Side-chain variants of a minibinder against the archaeal UPF0147 protein AUJ17_00585

The binder covered a mostly helical surface of UPF0147 protein AUJ17_00585, from Archaea. This surface ran from a patch of threonines and a histidine, past a tryptophan, to a charged region near the C terminus, with an aspartate on one flank. The 75-residue minibinder lay against it with two helices. All structures and binding effects described here were computed, and none of the binders was made or assayed.

Target sequence: MADRIKNVIELMSTLEEDTSIPKNIRKAINEAKARMTEEGDIKVRTSNAVYLLDSVSEDINMPTHARTQIWTILSELETIREE

Starting binder sequence: DEELGELEKSLRGIMGTSAKEALEAIANLQRVRAEGSPREVIDSAEREFRFWRSTFGTAYATYKAALRELARRAQ

The two are predicted to dock like this:
């Protein structure tokens, strides 16, 4: 569990620095990472992160490689929330 | 509720697998393009990526619908 949370935060950090991604999307990624690094109920924090990433996951301006990485992050977050 | 819960779990599995496969497929597509591979090889890599993209998209949309129905039944 702790390793999975750390891993997903690292994935978010990598995308946050990818300048091929539009700023509004990078901001959403940063906010999702903030939810996962805050204190509090992990299920609430994960749900907030999922909401933020899902809201940008269909953005047509997102590069394809970044979109597939978001899908990986979403899948990991859903696993964290349900476990 | 039990059937819907098993569907939700199954869809999470499909999401994880298809996301991983899509990531590998896009990396392969980028590699074969960079290597100047024949068009047929590039087209095949593109089809592989589109397959996993479609699989993920369908699984995720269905998963979200399953979560909404589970929440509705719990009220």
């Amino acid at each position: 569990m702790a390793d999975r949370i750390k891993n997903v935060i690292e994935l978010m950090s990598t995308l946050e620095e990818d300048t091929s991604i539009p700023k509004n999307i990078r901001k959403a990624i940063n906010e999702a990472k903030a939810r996962m690094t805050e204190e509090g109920d992990i299920k609430v924090r994960t749900s907030n992160a999922v909401y933020l990433l899902d809201s940008v996951s269909e953005d047509i301006n997102m590069p394809t490689h970044a979109r597939t990485q978001i899908w990986t992050i979403l899948s990991e977050l859903e696993t964290i929330r349900e476990e | 509720d039990e059937e819907l819960g098993e569907l939700e779990k199954s869809l999470r599995g499909i999401m994880g697998t298809s996301a991983k496969e899509a990531l590998e497929a896009i990396a392969n597509l980028q590699r074969v393009r960079a290597e100047g591979s024949p068009r047929e090889v590039i087209d095949s890599a593109e089809r592989e990526f589109r397959f996993w993209r479609s699989t993920f998209g369908t699984a995720y949309a269905t998963y979200k619908a399953a979560l909404r129905e589970l929440a509705r039944r719990a009220q």

Each variant carried one change to the binder and was compared with the working design, meaning the best design up to that point. A change was carried forward only where stated.

1. Phe56Met replaced an aromatic residue in the binder's second helix that rested against target Trp71. The variant ranked far worse, and no reliable bound arrangement was found for it. Methionine is hydrophobic but flexible, and probably could not reproduce the broad, rigid surface that the ring offered the tryptophan.

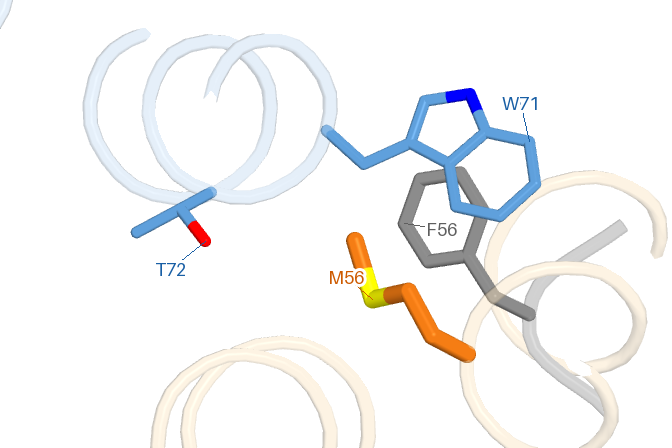
Phe56Met is shown with the old side chain in gray, the new one in orange, and target Trp71 and Thr72 in blue. The close-ups each come from a single predicted structure, whose polar contacts are dashed; the discussion ignores those that don't recur across predictions.

2. Leu67Arg altered a second-helix residue that only grazed target Glu78 and Arg81. Predicted affinity increased, and the change entered the working design. The arginine formed a salt bridge with target Glu82 and lay against target Arg81. The new ion pair apparently outweighed the cost of bringing two positive charges together.

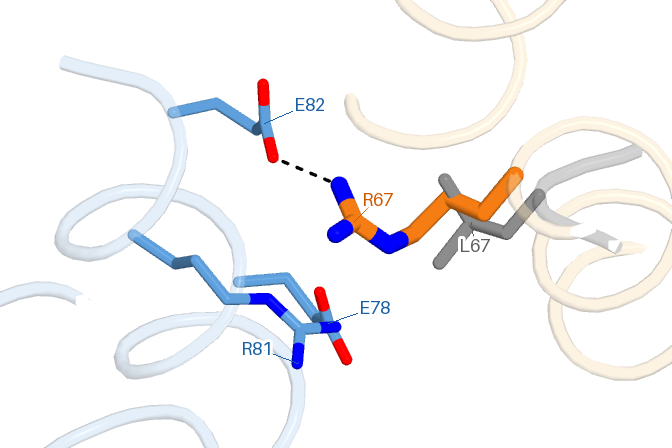
Leu67Arg is shown with target Glu78, Arg81 and Glu82.

3. Met15Leu changed a first-helix residue in marginal contact with target Ser75 and Glu78. The modelled interaction got weaker. Leucine brushed only Ser75, and binder Tyr60 lost its hydrogen bond to target Asp54. The shorter, branched side chain may have shifted how the helices sat, although such light contacts offered little explanation.

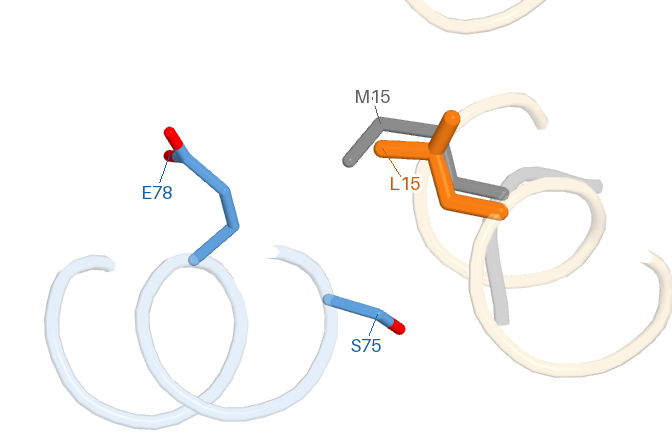
Met15Leu is shown beside target Ser75 and Glu78.

4. Tyr63His replaced a second-helix tyrosine that both leaned on target Glu78 and formed a hydrogen bond with it. This variant ranked worse. Histidine kept the packing but lost the hydrogen bond, probably because its smaller ring could not place a donor as far out as the tyrosine hydroxyl.

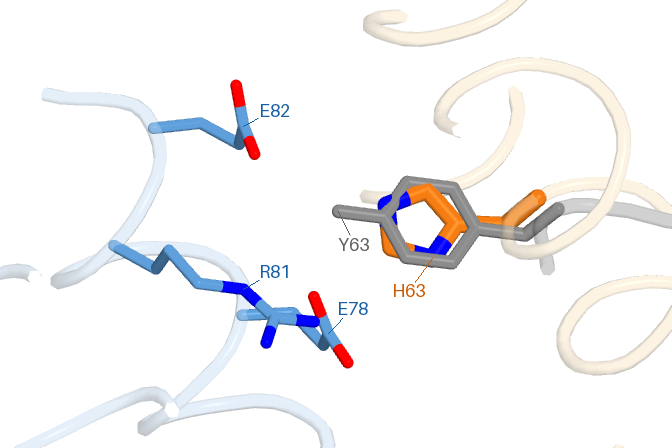
Tyr63His appears with target Glu78, Arg81 and Glu82.

5. Ala19Trp enlarged a first-helix residue that sat against target Trp71 and Thr72 in the working design. Predicted affinity decreased sharply, and the binder could no longer be placed on the target with confidence. Alanine likely allowed a close approach between the helices that left no room for an indole ring.

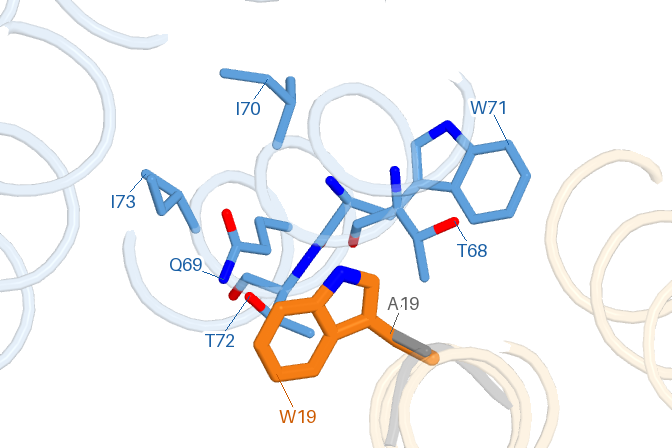
The Ala19Trp variant is laid onto the earlier design's pose, with target Thr68, Gln69, Ile70, Trp71, Thr72 and Ile73.

6. Arg53Glu reversed the charge of a second-helix residue that touched target Trp71. The variant ranked better and became the working design. Glutamate still touched Trp71, while the hydrogen bond from binder Tyr60 to target Asp54 was lost, so the contacts alone did not explain the gain. One possibility was that a negative charge suited the target's nearby Arg67 better, although no salt bridge appeared in this variant.

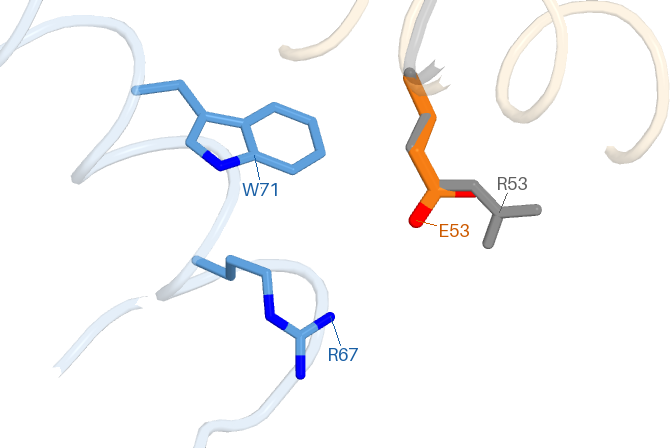
Arg53Glu is shown with target Arg67 and Trp71.

7. Phe49Tyr added a hydroxyl to a second-helix ring that contacted target Thr64, Thr68 and Trp71. The result was a weaker modelled interaction. Tyrosine stayed against both threonines but lost Trp71, suggesting that the ring had moved to accommodate its polar group.

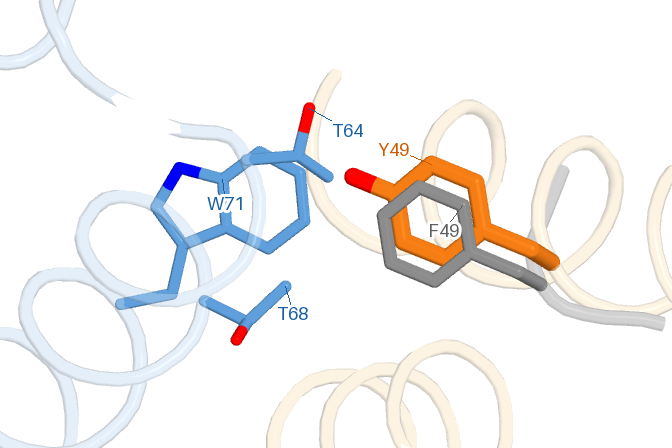
Phe49Tyr appears beside target Thr64, Thr68 and Trp71.

8. Ile26Leu moved the branch point of a first-helix side chain that covered target Thr64, His65 and Thr68. Predicted affinity was essentially unchanged, and isoleucine stayed. Leucine retained Thr64 and His65 but not Thr68, so this patch seemed to accept either aliphatic shape.

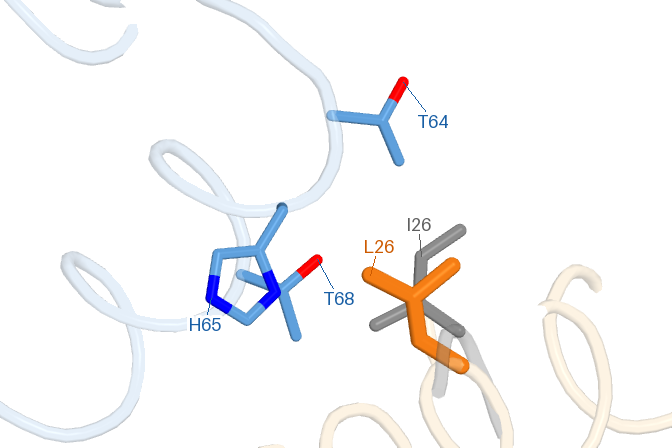
Ile26Leu is shown with target Thr64, His65 and Thr68.

9. Tyr60Met replaced a second-helix ring that lay across target Asp54 and Leu74. Predicted affinity decreased. Methionine reached only Leu74. Because the working design already lacked the hydrogen bond to Asp54, the loss more likely reflected reduced packing across the two target residues.

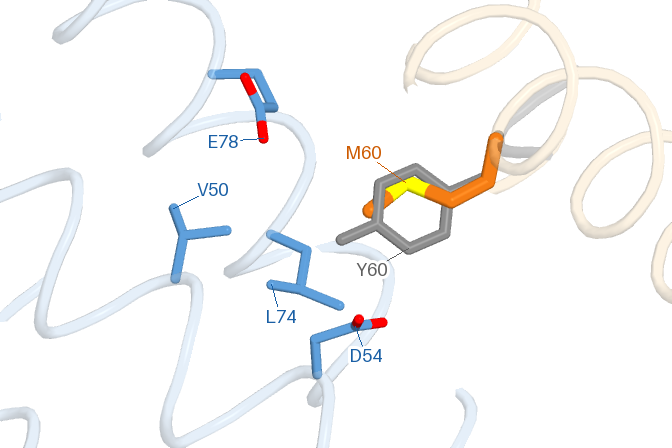
Tyr60Met is drawn with target Val50, Asp54, Leu74 and Glu78.

10. Ala19Glu introduced a charge at the first-helix alanine that abutted target Trp71. The variant ranked far worse and yielded no dependable model of the complex. Burying a carboxylate may have added a penalty, but the similar result with tryptophan pointed to lack of space as the shared cause.

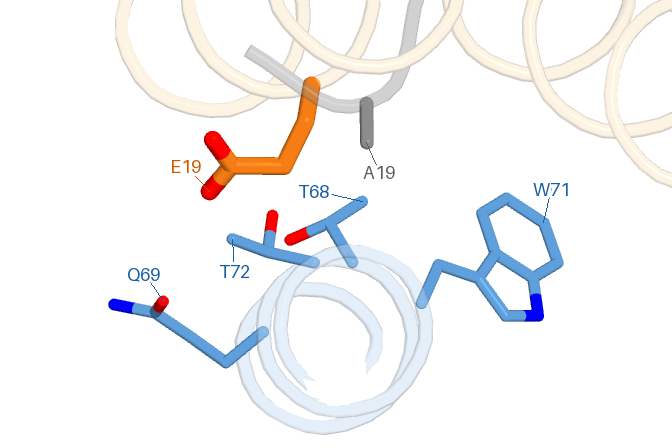
Ala19Glu is shown with target Thr68, Gln69, Trp71 and Thr72.

11. Phe56Leu put a branched aliphatic side chain in place of the second-helix ring against target Trp71. The modelled interaction got much weaker. Leucine still touched Trp71, but binder Ala19 and Ala22 no longer did, and the backbone of binder Gly16 lost its hydrogen bond to target Ser75. Binder Met15 now met Ser75, and binder Tyr60 gained contact with Trp71 and a hydrogen bond to target Asp54. Together with the methionine result, this rearrangement suggested that the phenylalanine ring helped seat both helices around the tryptophan.

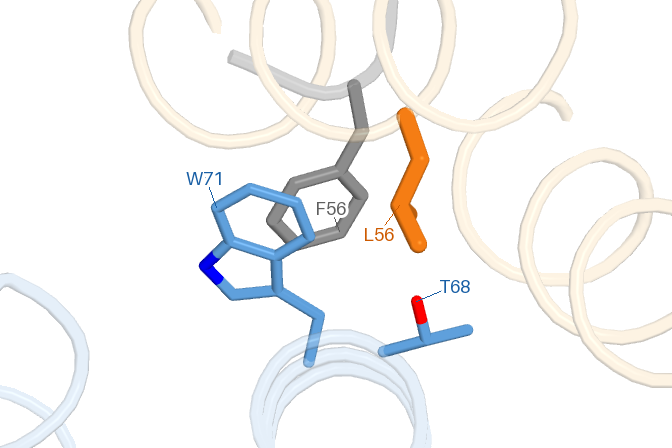
Phe56Leu appears with target Thr68 and Trp71.

12. Lys64Arg exchanged one basic residue for another at a second-helix position that formed a salt bridge with target Asp54. The variant ranked worse. Arginine kept the bridge, and binder Tyr60 regained its hydrogen bond to Asp54, so the contacts did not account for the preference for lysine.

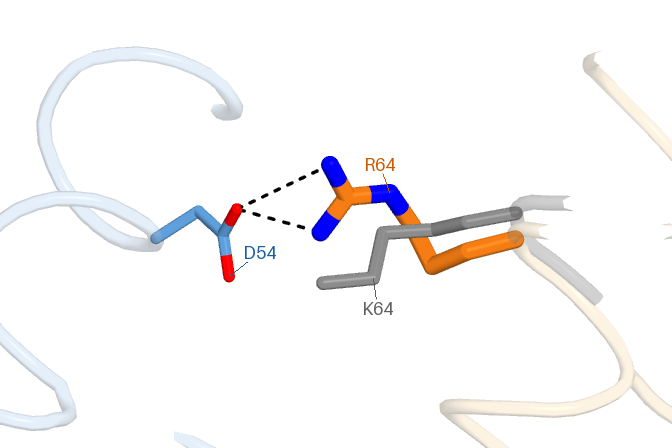
Lys64Arg is shown beside target Asp54.

13. Gly57Leu added a side chain at a second-helix position that had no persistent contact with the target. The modelled interaction got stronger, and the change was carried forward. Leucine joined the residues surrounding target Trp71. The gain could have come from covering more of the indole, from steadying the helix by replacing a flexible glycine, or from both.

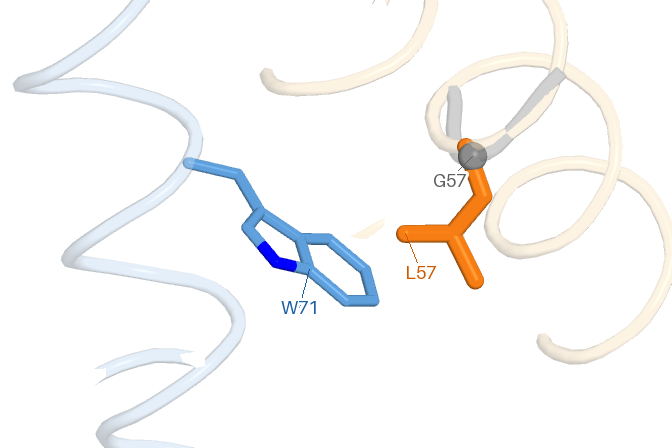
Gly57Leu is shown with target Trp71.

14. Met15Gln placed a polar amide at the first-helix position that lightly touched target Ser75 and Glu78. A decrease in predicted affinity followed. Glutamine made the same faint contacts, which left the result unexplained. Since leucine had also fared worse, methionine's combination of length and nonpolar character may have mattered.

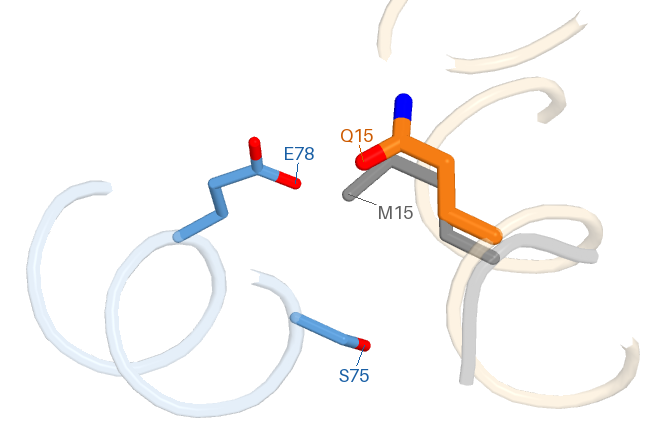
Met15Gln appears beside target Ser75 and Glu78.

15. Ser37Ala removed a hydroxyl from a binder loop residue that had no stable contact with the target. The variant ranked about the same and was not kept. Alanine made no lasting contact either, as expected for a position away from the interface.

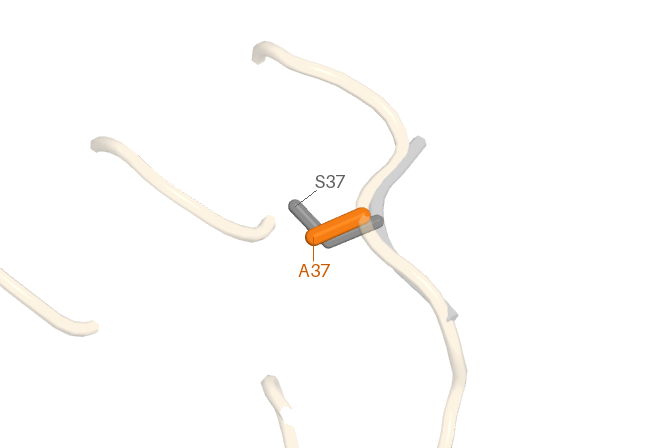
Ser37Ala is shown with no target residue close enough to be drawn.

16. Leu23Arg put a charged side chain at a first-helix position that rested on target Thr68 and Gln69. The modelled interaction held about steady, and leucine remained. Arginine kept Gln69, left Thr68 and formed a hydrogen bond with target Thr72. Meanwhile, Thr68 gained contact with binder Phe49 and lost it with binder Ile26. The new polar contact may have roughly offset the packing given up.

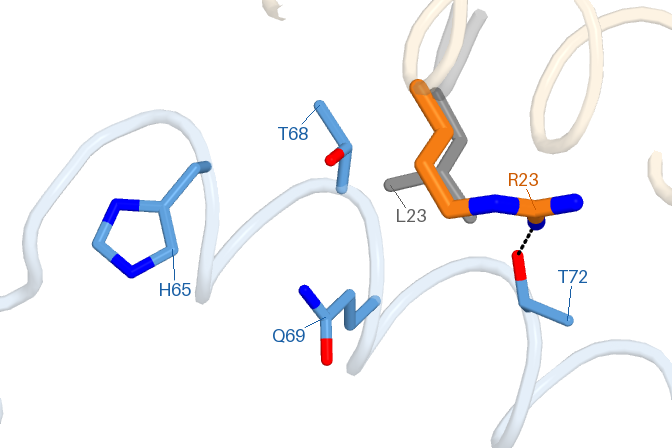
Leu23Arg is drawn with target His65, Thr68, Gln69 and Thr72.

17. Leu70Arg changed a residue late in the second helix that did not consistently reach the target. Predicted affinity increased, and the variant became the working design. The longer side chain formed a salt bridge with target Glu82, which was already paired with binder Arg67. A second positive charge probably complemented this acidic end of the target.

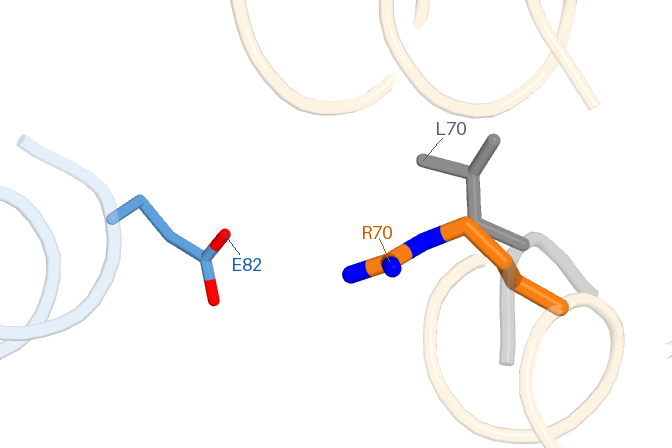
Leu70Arg is shown beside target Glu82.

18. Leu57Glu made an acidic residue of the second-helix leucine that lay against target Trp71. The ranking hardly moved, so leucine was retained. Glutamate also lay against Trp71, and binder Glu53 gained a salt bridge with target Arg67. That bridge may have compensated for lost hydrophobic surface, or the earlier gain at this position may have depended mainly on having a side chain in place of glycine.

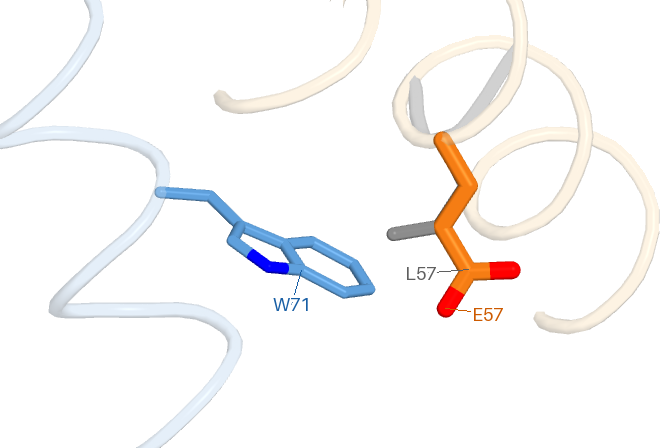
Leu57Glu appears with target Trp71.

19. Gln30Arg lengthened a first-helix residue that only skimmed target His65. Predicted affinity stayed about level, and the change was not adopted. Arginine made fuller contact with His65, but extra packing at this edge of the site apparently added little.

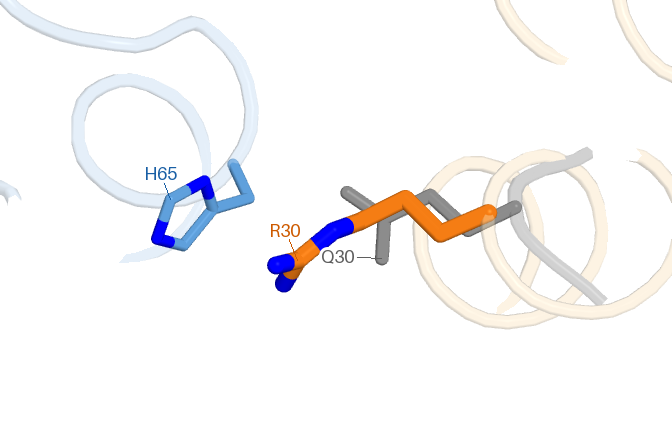
Gln30Arg is shown beside target His65.

The best design overall carried Arg53Glu + Gly57Leu + Leu67Arg + Leu70Arg, all in the second helix. It ranked far better than the starting design, and its interface was predicted with confidence.

Final binder sequence: DEELGELEKSLRGIMGTSAKEALEAIANLQRVRAEGSPREVIDSAEREFRFWESTFLTAYATYKAARRERARRAQ

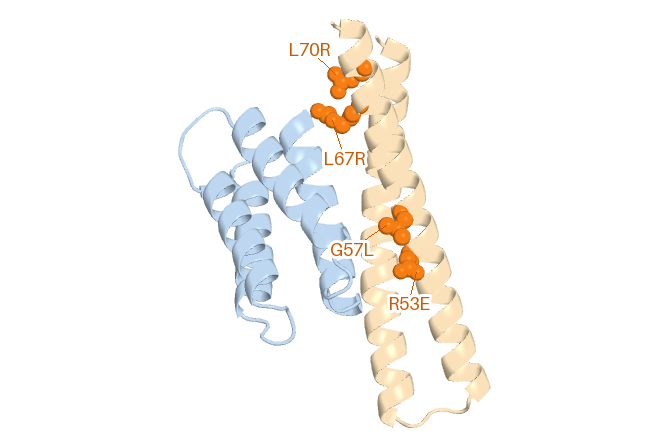
The final complex is shown with the target in pale blue, the binder in pale orange, and the side chains that differ from the start as orange spheres.

Taken together, the predictions favored a binder that closely enclosed target Trp71, using Ala19 and Ala22 from the first helix and Phe49, Glu53, Phe56 and Leu57 from the second. The strongest preferences were for a small residue at binder position 19 and the phenylalanine ring at 56. Phenylalanine was also preferred to tyrosine at 49, and glutamate to arginine at 53. At 57, leucine improved on glycine, and glutamate served about as well.

Around this center, the favored design had a backbone hydrogen bond from Gly16 to target Ser75, Tyr60 across target Asp54 and Leu74, and Tyr63 hydrogen-bonded to target Glu78. Basic residues faced the acidic margins, with binder Lys64 paired with target Asp54, and binder Arg67 and Arg70 with target Glu82. Binder positions 23, 26, 30 and 37 each tolerated the one alternative tried.

The predictions argued most strongly against bulky or acidic residues at binder position 19 and nonaromatic replacements at 56. They also disfavored the smaller substitutes tried for Tyr60 and Tyr63, leucine or glutamine for Met15, and arginine for Lys64. An extra hydrogen bond was no assurance of higher predicted affinity, since the one between binder Tyr60 and target Asp54 returned in two variants that ranked worse and was absent from the best design.